# Reading an antibody interface on a Bacillota signal transducing protein

The surface covered by this antibody Fv ran along a helix of its target, a signal transducing protein from Bacillota, and continued over the following loop and onto neighbouring strands. It mixed nonpolar side chains with several lysines and a glutamate.

Target sequence: MLKNLIKNLLQAKWEIVFSTQNIEKYAKVKGKLLNNKIKIKTEMCSSGGGQGGGYGFATTYHILVRSEDIHKANEAIHSIC

Starting antibody: VH: QVQLQESGPGLVKPSETLSLTCTVSGFSVDGNPWHWVRQAPGKGLEWLGVIYFYDNTMYNTPFTSRLTISVDTSKNQFSLKLSSVTAADTAVYYCARVLYYSNDHWGQGTLVTVSS VL: EIVLTQSPDFQSVTPKEKVTITCRASQSLSKYLHWYQQKPDQSPKLLIKHATTLESGIPSRFSGSGSGTDFTLTINSLEAEDAATYYCQQGVFEPLTFGQGTKLEIK

Predicted structure:
């Protein structure tokens, strides 16, 4: 009983742990999270001049983790050594 | 030597579920990204999805409601299920290990025909 | 989703000639663009990773260039065995996407 209730309360909670417009940083952080076996989702958001506008166009890449994994994710992301 | 081998029925009826298994040897299925890619006759390559570990999956948008990718660590296999198939799902299906900074490994492909 | 657009769709080429195939990405990929060769009834074969890095065992007549949104695969002195379909591919952003393919035939 209690396990199913806790599962339902937590199951769909995804939170952004990292955001960047830099593909190199995106790739590095994604790799660190996956290497630490942290479940991820990714989202891509465009800002500025609409879908066909190429000048000054910026795409933001978001990496999301489960709420219960936020502390572990932050440790993995900031672990340089 | 890493080897990937697809297996499953070559003929599936419309509205039924297409089910394929990829058997992995030379590597553990756990802890690796496993991809499914398909190619309709005379068409290009289409990525279906990936499973990284456990239930950490990402599916191509058109397939999110019909596709399930799963791992069986006890058999060292990963699987594809595609529900409610139509003739448009007729294709050669490939399983693959595609890594960001490492070598690719691909199965030989298996043709699945969706036909009455 | 990142769209990869190849050019041309088809090319018939004389042996020993130079071939250029282009791939344009809908968003910058930096150098994270890969090239695959696929011969009839075979699995795709990785030729070039990260725009310019030749995969082990691939003949030196193959080269890749470009970054950002515009990428080029070049085959210097085409050989008969190079008749195949060529795909560009990106996999750093989900969903992984392929170009529509460029079919090369030898005259």
């Amino acid at each position: 009983m209690l396990k199913n209730l806790i599962k339902n309360l937590l199951q769909a909670k995804w939170e952004i742990v990292f955001s960047t417009q830099n593909i190199e940083k995106y790739a590095k952080v994604k790799g660190k999270l996956l290497n630490n076996k942290i479940k991820i989702k990714t989202e891509m958001c465009s800002s500025g001049g609409g879908q066909g506008g190429g000048y000054g166009f910026a795409t933001t890449y978001h990496i999301l983790v489960r709420s219960e994994d936020i502390h572990k994710a932050n440790e993995a992301i900031h672990s340089i050594c | 030597q890493v080897q990937l081998q697809e297996s499953g029925p070559g003929l599936v009826k419309p509205s039924e579920t297409l089910s394929l298994t990829c058997t992995v040897s030379g590597f553990s299925v756990d802890g690796n990204p496993w991809h499914w890619v398909r190619q309709a006759p005379g068409k290009g390559l289409e990525w279906l999805g990936v499973i990284y570990f456990y239930d950490n999956t990402m599916y191509n948008t058109p397939f999110t409601s019909r596709l399930t990718i799963s791992v069986d660590t006890s058999k060292n296999q990963f699987s594809l299920k595609l529900s409610s198939v139509t003739a448009a799902d007729t294709a050669v299906y490939y399983c693959a290990r595609v890594l960001y900074y490492s070598n690719d490994h691909w199965g030989q492909g298996t043709l699945v025909t969706v036909s009455s | 989703e990142i769209v990869l657009t190849q050019s041309p769709d088809f090319q018939s080429v004389t042996p020993k000639e130079k071939v250029t195939i282009t791939c344009r990405a809908s968003q910058s990929l930096s150098k994270y663009l890969h090239w695959y060769q696929q011969k009839p009834d075979q699995s795709p074969k990785l030729l070039i990773k990260h725009a310019t890095t030749l995969e082990s065992g691939i003949p030196s007549r193959f080269s890749g260039s470009g970054s950002g949104t515009d990428f080029t695969l070049t085959i210097n002195s085409l050989e008969a065995e190079d008749a195949a379909t060529y795909y560009c591919q990106q996999g750093v952003f989900e969903p992984l996407t392929f170009g529509q393919g460029t079919k090369l035939e030898i005259k």

Residues are numbered sequentially along each chain, without an antibody numbering scheme. All structures and binding changes were computed, and none was measured at the bench. Each candidate was made from, and compared with, the best design up to that point, called the template.

## 1. Heavy-chain asparagine 56 to methionine

Asn56 sat in CDR-H2 of the starting antibody, which could not be placed reliably on the target, so its contacts were unknown. Once methionine was in the sequence, predicted affinity was much higher, and this candidate became the template.

Met56 rested against the target's Leu34, Lys39 and Ile40. A flexible, nonpolar side chain probably suited this patch, where even lysine offers a hydrocarbon stem.

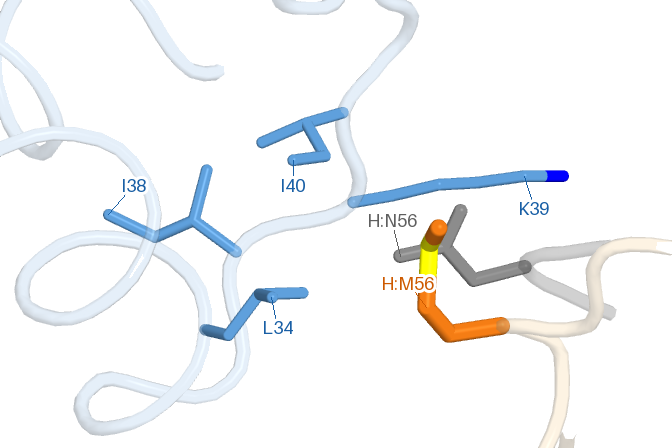
Heavy-chain asparagine 56 (gray) to methionine (orange), with target Leu34, Ile38, Lys39 and Ile40 in blue. The close-ups each come from a single predicted structure, whose polar contacts are dashed; only those that persist from model to model count as bonds in the text.

## 2. Light-chain glutamate 94 to arginine

Glu94, in CDR-L3, formed a salt bridge with the target's Lys30. Following the change to arginine, the antibody was predicted to bind far more weakly, and the template kept glutamate.

The candidate had no dependable binding geometry from which to read contacts. Reversing the charge most likely turned attraction to that lysine into repulsion.

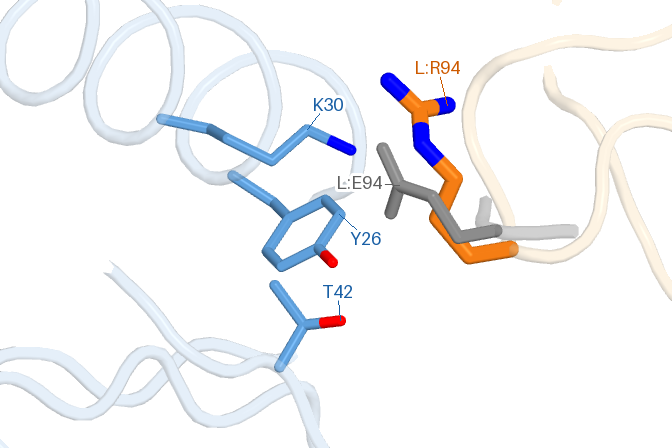
Light-chain glutamate 94 to arginine, laid onto the template's pose, with target Tyr26, Lys30 and Thr42.

## 3. Heavy-chain tyrosine 52 to leucine

Tyr52, in CDR-H2, lay against the target's Leu34. When leucine was put in its place, computed affinity fell sharply, so tyrosine stayed.

The complex could no longer be modelled with confidence. Hydrophobicity alone was apparently insufficient here, perhaps because a shorter, branched side chain cannot reproduce the broad face of an aromatic ring.

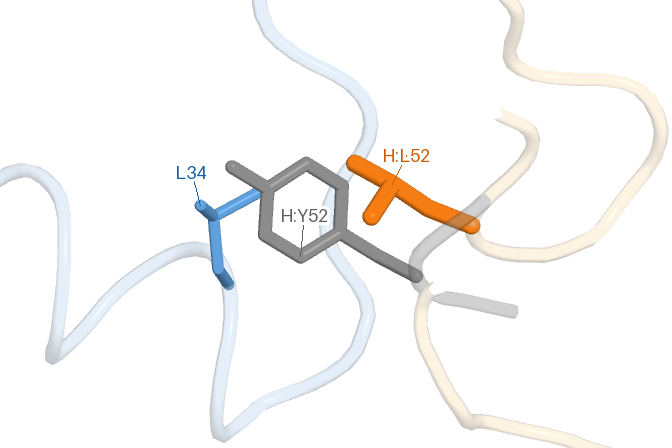
Heavy-chain tyrosine 52 to leucine, beside target Leu34.

## 4. Light-chain leucine 96 to serine

Leu96, in CDR-L3, made no persistent contact with the target. With serine in the sequence, expected affinity was higher, and the substitution was carried forward.

Ser96 made no lasting contact either, but light-chain Tyr32 gained packing against the target's Ala27. A smaller residue may have let the surrounding loops settle differently, an indirect effect that the contacts did not establish.

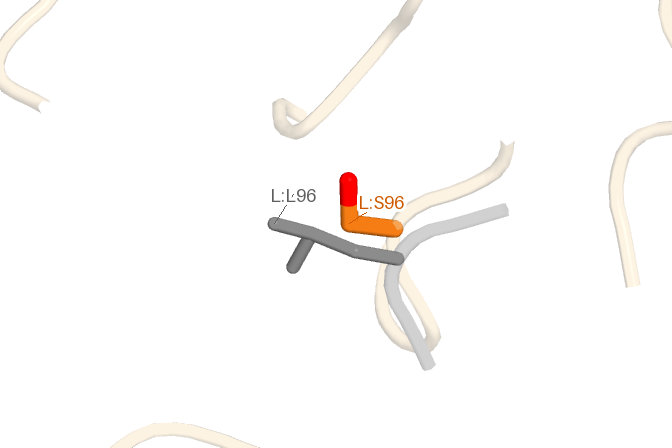
Light-chain leucine 96 to serine, with no target residue near enough to draw.

## 5. Heavy-chain phenylalanine 53 to tyrosine

Phe53, in CDR-H2, nestled among the target's Leu34, Lys37, Ile38 and Lys39. After the change to tyrosine, modelled binding was much weaker, and the candidate was set aside.

Tyr53 packed only against Lys37. Heavy-chain Asp30 lost its salt bridge to that lysine, although light-chain Tyr32 gained a hydrogen bond to target Glu24. The added hydroxyl needs both room and a polar partner, and it probably kept the ring from seating as before.

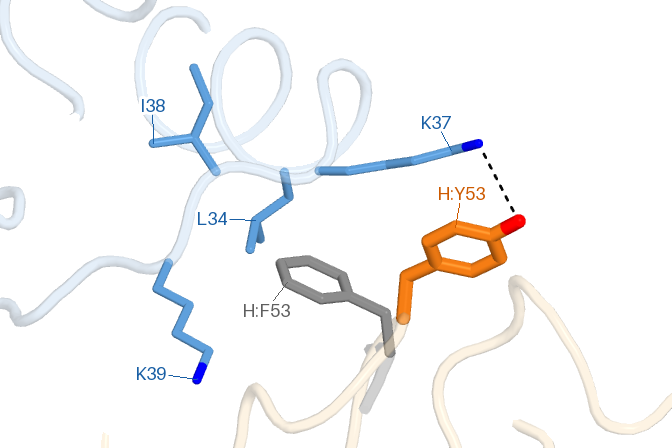
Heavy-chain phenylalanine 53 to tyrosine, with target Leu34, Lys37, Ile38 and Lys39.

## 6. Light-chain serine 28 to arginine

Ser28, in CDR-L1, only grazed the target's Ile23. When arginine was introduced, predicted affinity roughly held, and the template was left unchanged.

Arg28 brushed the same residue just as lightly. This position seemed to lie at the rim, where a long, charged side chain could extend into solvent.

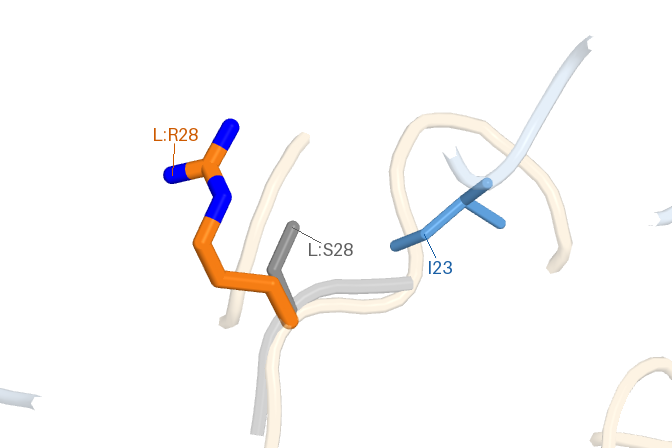
Light-chain serine 28 to arginine, near target Ile23.

## 7. Heavy-chain phenylalanine 53 to glutamate

Here glutamate replaced the ring that touched the target's Leu34 and its loop from Lys37 to Lys39. Once it was in place, computed affinity was far lower, so Phe53 remained.

Glu53 packed against target Lys37 and formed a salt bridge with it. Heavy-chain Tyr54 also reached that lysine, and heavy-chain Tyr101 engaged target Ala27. However, heavy-chain Asp30 lost its bridge to Lys37, and heavy-chain Asp55 lost its bridge and backbone hydrogen bond to target Lys39. The new charge pair apparently could not repay the lost packing and existing pairs.

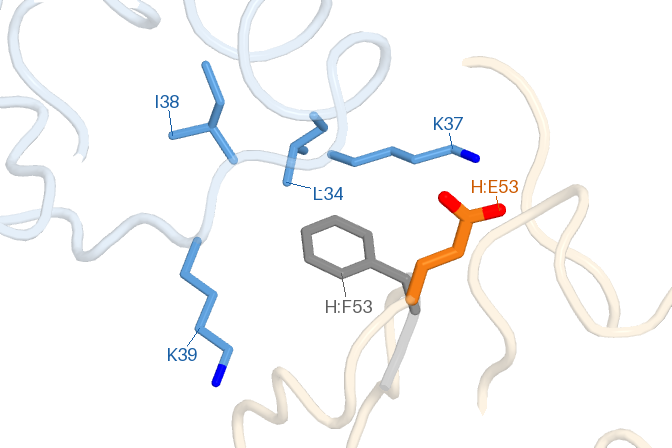
Heavy-chain phenylalanine 53 to glutamate, with target Leu34, Lys37, Ile38 and Lys39.

## 8. Heavy-chain aspartate 30 to glutamine

Asp30, in CDR-H1, made a salt bridge with the target's Lys37. Following the substitution, the antibody was expected to bind more weakly, and aspartate was retained.

Gln30 found no stable partner on the target. Glutamine is longer and uncharged, so the loss of attraction to the lysine was the likely cost.

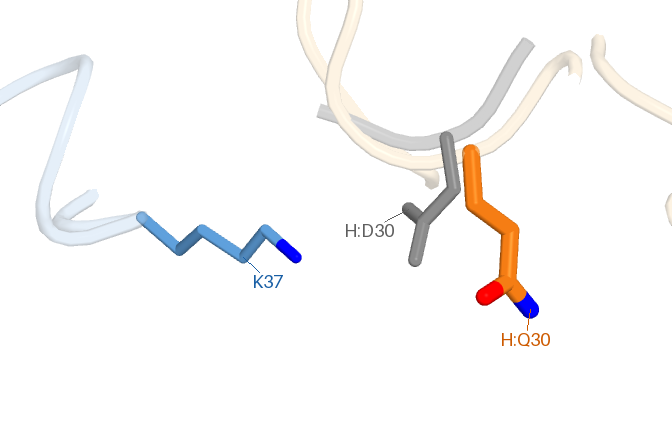
Heavy-chain aspartate 30 to glutamine, beside target Lys37.

## 9. Heavy-chain tyrosine 100 to aspartate

Tyr100, in CDR-H3, made only glancing contact with the target's Ala27. When aspartate took its place, modelled affinity rose, and this candidate became the template.

Asp100 had no consistent target contact, but its neighbour Tyr101 now packed against Ala27 and hydrogen-bonded to its backbone. Heavy-chain Asp30 exchanged its salt bridge with target Lys37 for a backbone hydrogen bond, and heavy-chain Met58 lost its packing against target Ile40. Removing a bulky, little-used ring may have helped Tyr101 approach the helix.

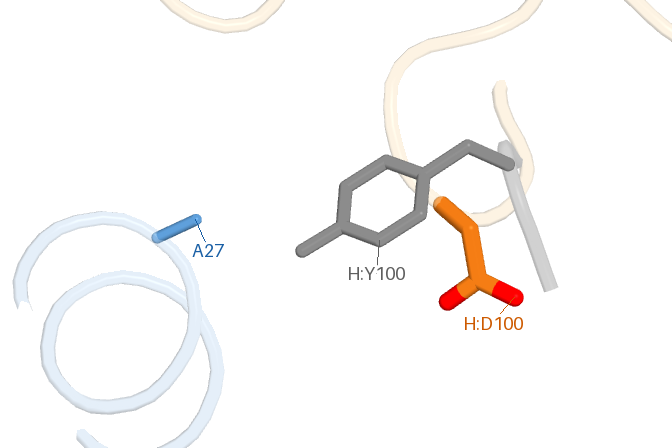
Heavy-chain tyrosine 100 to aspartate, near target Ala27.

## 10. Heavy-chain phenylalanine 53 to histidine

In the updated template, Phe53 still spanned the target's Leu34, Lys37, Ile38 and Lys39. Once histidine was in the sequence, predicted affinity was lower, and the substitution was dropped.

His53 kept only the packing against Lys37. Heavy-chain Asp30 lost its backbone hydrogen bond to that residue and heavy-chain Asp55 its salt bridge to Lys39, while heavy-chain Tyr101 gained a hydrogen bond to the backbone of target Gly31. A smaller, more polar ring probably filled the site less well.

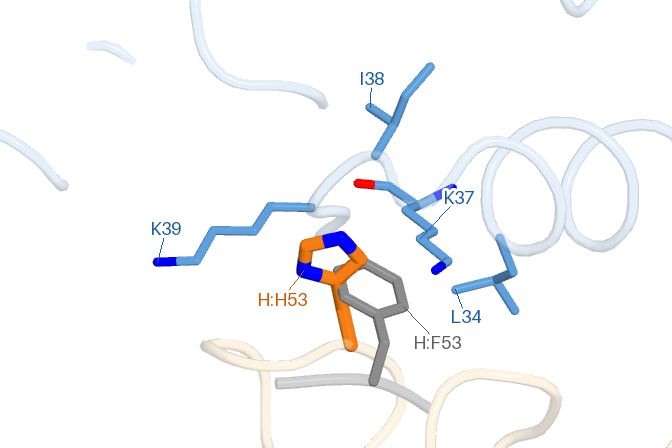
Heavy-chain phenylalanine 53 to histidine, with target Leu34, Lys37, Ile38 and Lys39.

## 11. Heavy-chain methionine 56 to asparagine

This substitution restored the starting residue where Met56 touched the target's Leu34, Lys39 and Ile40. Following the reversal, computed binding was weaker, and methionine stayed.

Asn56 packed against Lys39 and hydrogen-bonded to the backbone of Ile40. Heavy-chain Met58 regained packing on Ile40 and light-chain Tyr32 hydrogen-bonded to target Glu24, but heavy-chain Asp55 lost its backbone hydrogen bond to Lys39. In keeping with the first candidate, nonpolar coverage seemed worth more here than a polar contact.

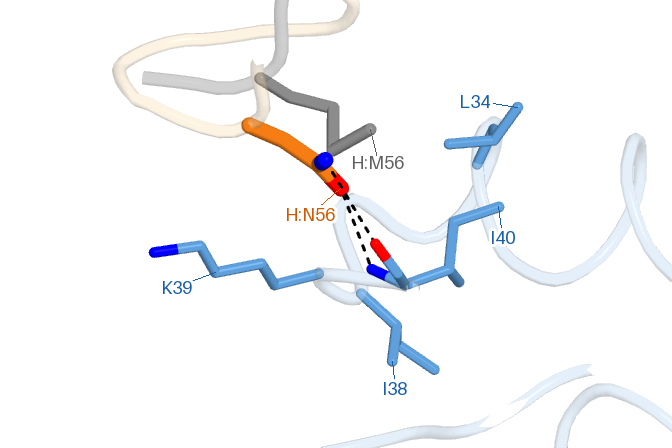
Heavy-chain methionine 56 to asparagine, with target Leu34, Ile38, Lys39 and Ile40.

## 12. Heavy-chain methionine 58 to valine

Met58, in CDR-H2, by now only skimmed the target's Ile40. When valine was put there, expected affinity stayed about level, and the template kept methionine.

Val58 made no regular contact with the target. Shortening the side chain presumably cost little because the original contact was marginal.

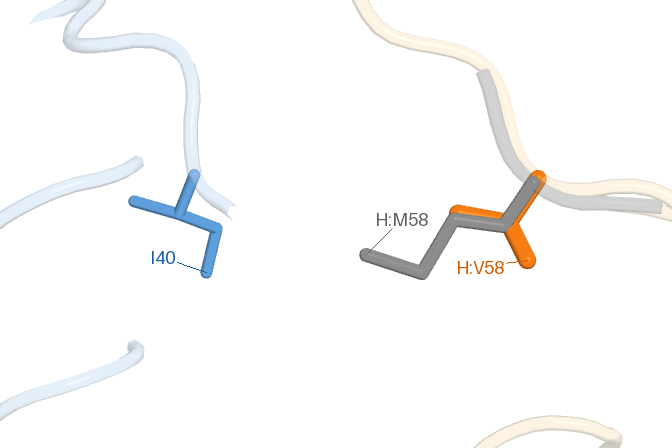
Heavy-chain methionine 58 to valine, near target Ile40.

## 13. Heavy-chain phenylalanine 53 to methionine

A flexible nonpolar chain replaced the ring lying against the target's Leu34, Lys37, Ile38 and Lys39. With methionine in the sequence, modelled affinity was lower, so Phe53 was kept.

Met53 packed against Leu34 alone. Heavy-chain Tyr54 picked up Lys37 and heavy-chain Tyr101 bonded to the backbone of target Gly31, but heavy-chain Asp30 and Asp55 lost their polar links to the loop lysines. Together, the substitutions at this position suggested that both the shape and the nonpolar character of phenylalanine mattered.

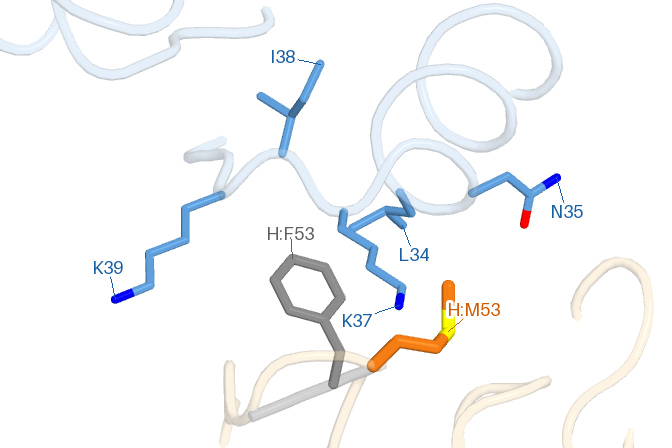
Heavy-chain phenylalanine 53 to methionine, with target Leu34, Asn35, Lys37, Ile38 and Lys39.

## 14. Heavy-chain tyrosine 52 to phenylalanine

This substitution removed the hydroxyl from Tyr52, which leaned on the target's Leu34. Afterwards, the antibody was predicted to bind about as strongly as before, and the template did not change.

Phe52 preserved the same packing. Set beside the leucine candidate, this implied that the ring did the work and the hydroxyl was dispensable.

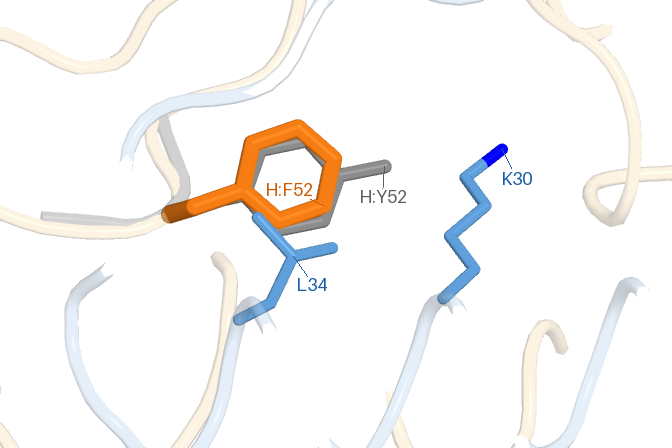
Heavy-chain tyrosine 52 to phenylalanine, with target Lys30 and Leu34.

## 15. Light-chain serine 30 to aspartate

Ser30, in CDR-L1, touched the target's Ile23 and hydrogen-bonded to its Glu24. When aspartate was introduced, computed affinity essentially held, and serine remained in the template.

Light-chain Asp30 still packed against Ile23, but gave up the hydrogen bond and brought a like charge close to Glu24. The contacts did not explain why this was tolerated, though water may have screened the repulsion.

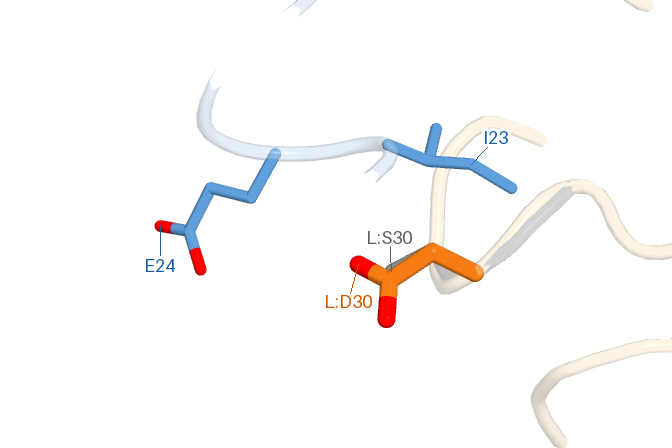
Light-chain serine 30 to aspartate, with target Ile23 and Glu24.

## What the predictions favored

Candidate 9 ranked best overall. It combined heavy-chain asparagine 56 to methionine, light-chain leucine 96 to serine and heavy-chain tyrosine 100 to aspartate, giving a confidently modelled interface and far stronger predicted binding than the start.

Its sequence: VH: QVQLQESGPGLVKPSETLSLTCTVSGFSVDGNPWHWVRQAPGKGLEWLGVIYFYDMTMYNTPFTSRLTISVDTSKNQFSLKLSSVTAADTAVYYCARVLDYSNDHWGQGTLVTVSS VL: EIVLTQSPDFQSVTPKEKVTITCRASQSLSKYLHWYQQKPDQSPKLLIKHATTLESGIPSRFSGSGSGTDFTLTINSLEAEDAATYYCQQGVFEPSTFGQGTKLEIK

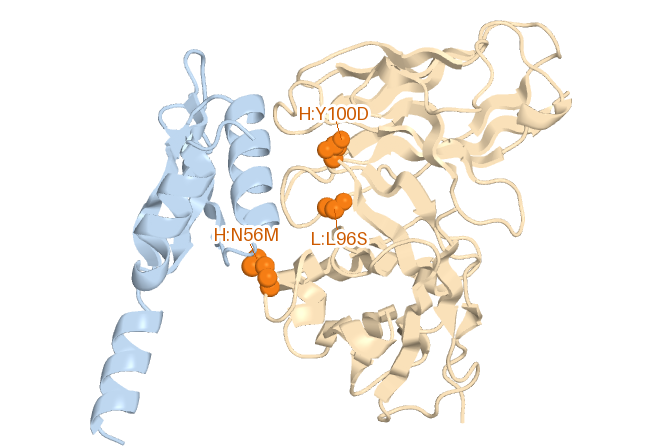
The final complex, with the target pale blue, the antibody pale orange and side chains that differ from the start as orange spheres.

Around the target's Leu34 and adjoining loop, the predictions favored nonpolar packing from the heavy chain: an aromatic ring at 52, phenylalanine specifically at 53, and methionine over asparagine at 56. Heavy-chain Asp30 and Asp55 bordered this patch with polar contacts to target Lys37 and Lys39.

Along the helix, they favored an acidic residue at light-chain 94 facing target Lys30, which also hydrogen-bonded to the backbone of light-chain Val92. Heavy-chain Tyr101 and light-chain Tyr32 covered the helix around Ala27, and light-chain Phe93 lay against target Ile23, Tyr26, Met44 and Tyr61, although these aromatic positions were never varied. Smaller polar residues were preferred at light-chain 96 and heavy-chain 100, probably for indirect reasons, while light-chain 28 and 30 and heavy-chain 58 tolerated the substitutions tried.

The predictions argued against a positive charge facing target Lys30, against losing the ring at heavy-chain 52, and against trading the packing at heavy-chain 53 or 56 for a salt bridge or hydrogen bond.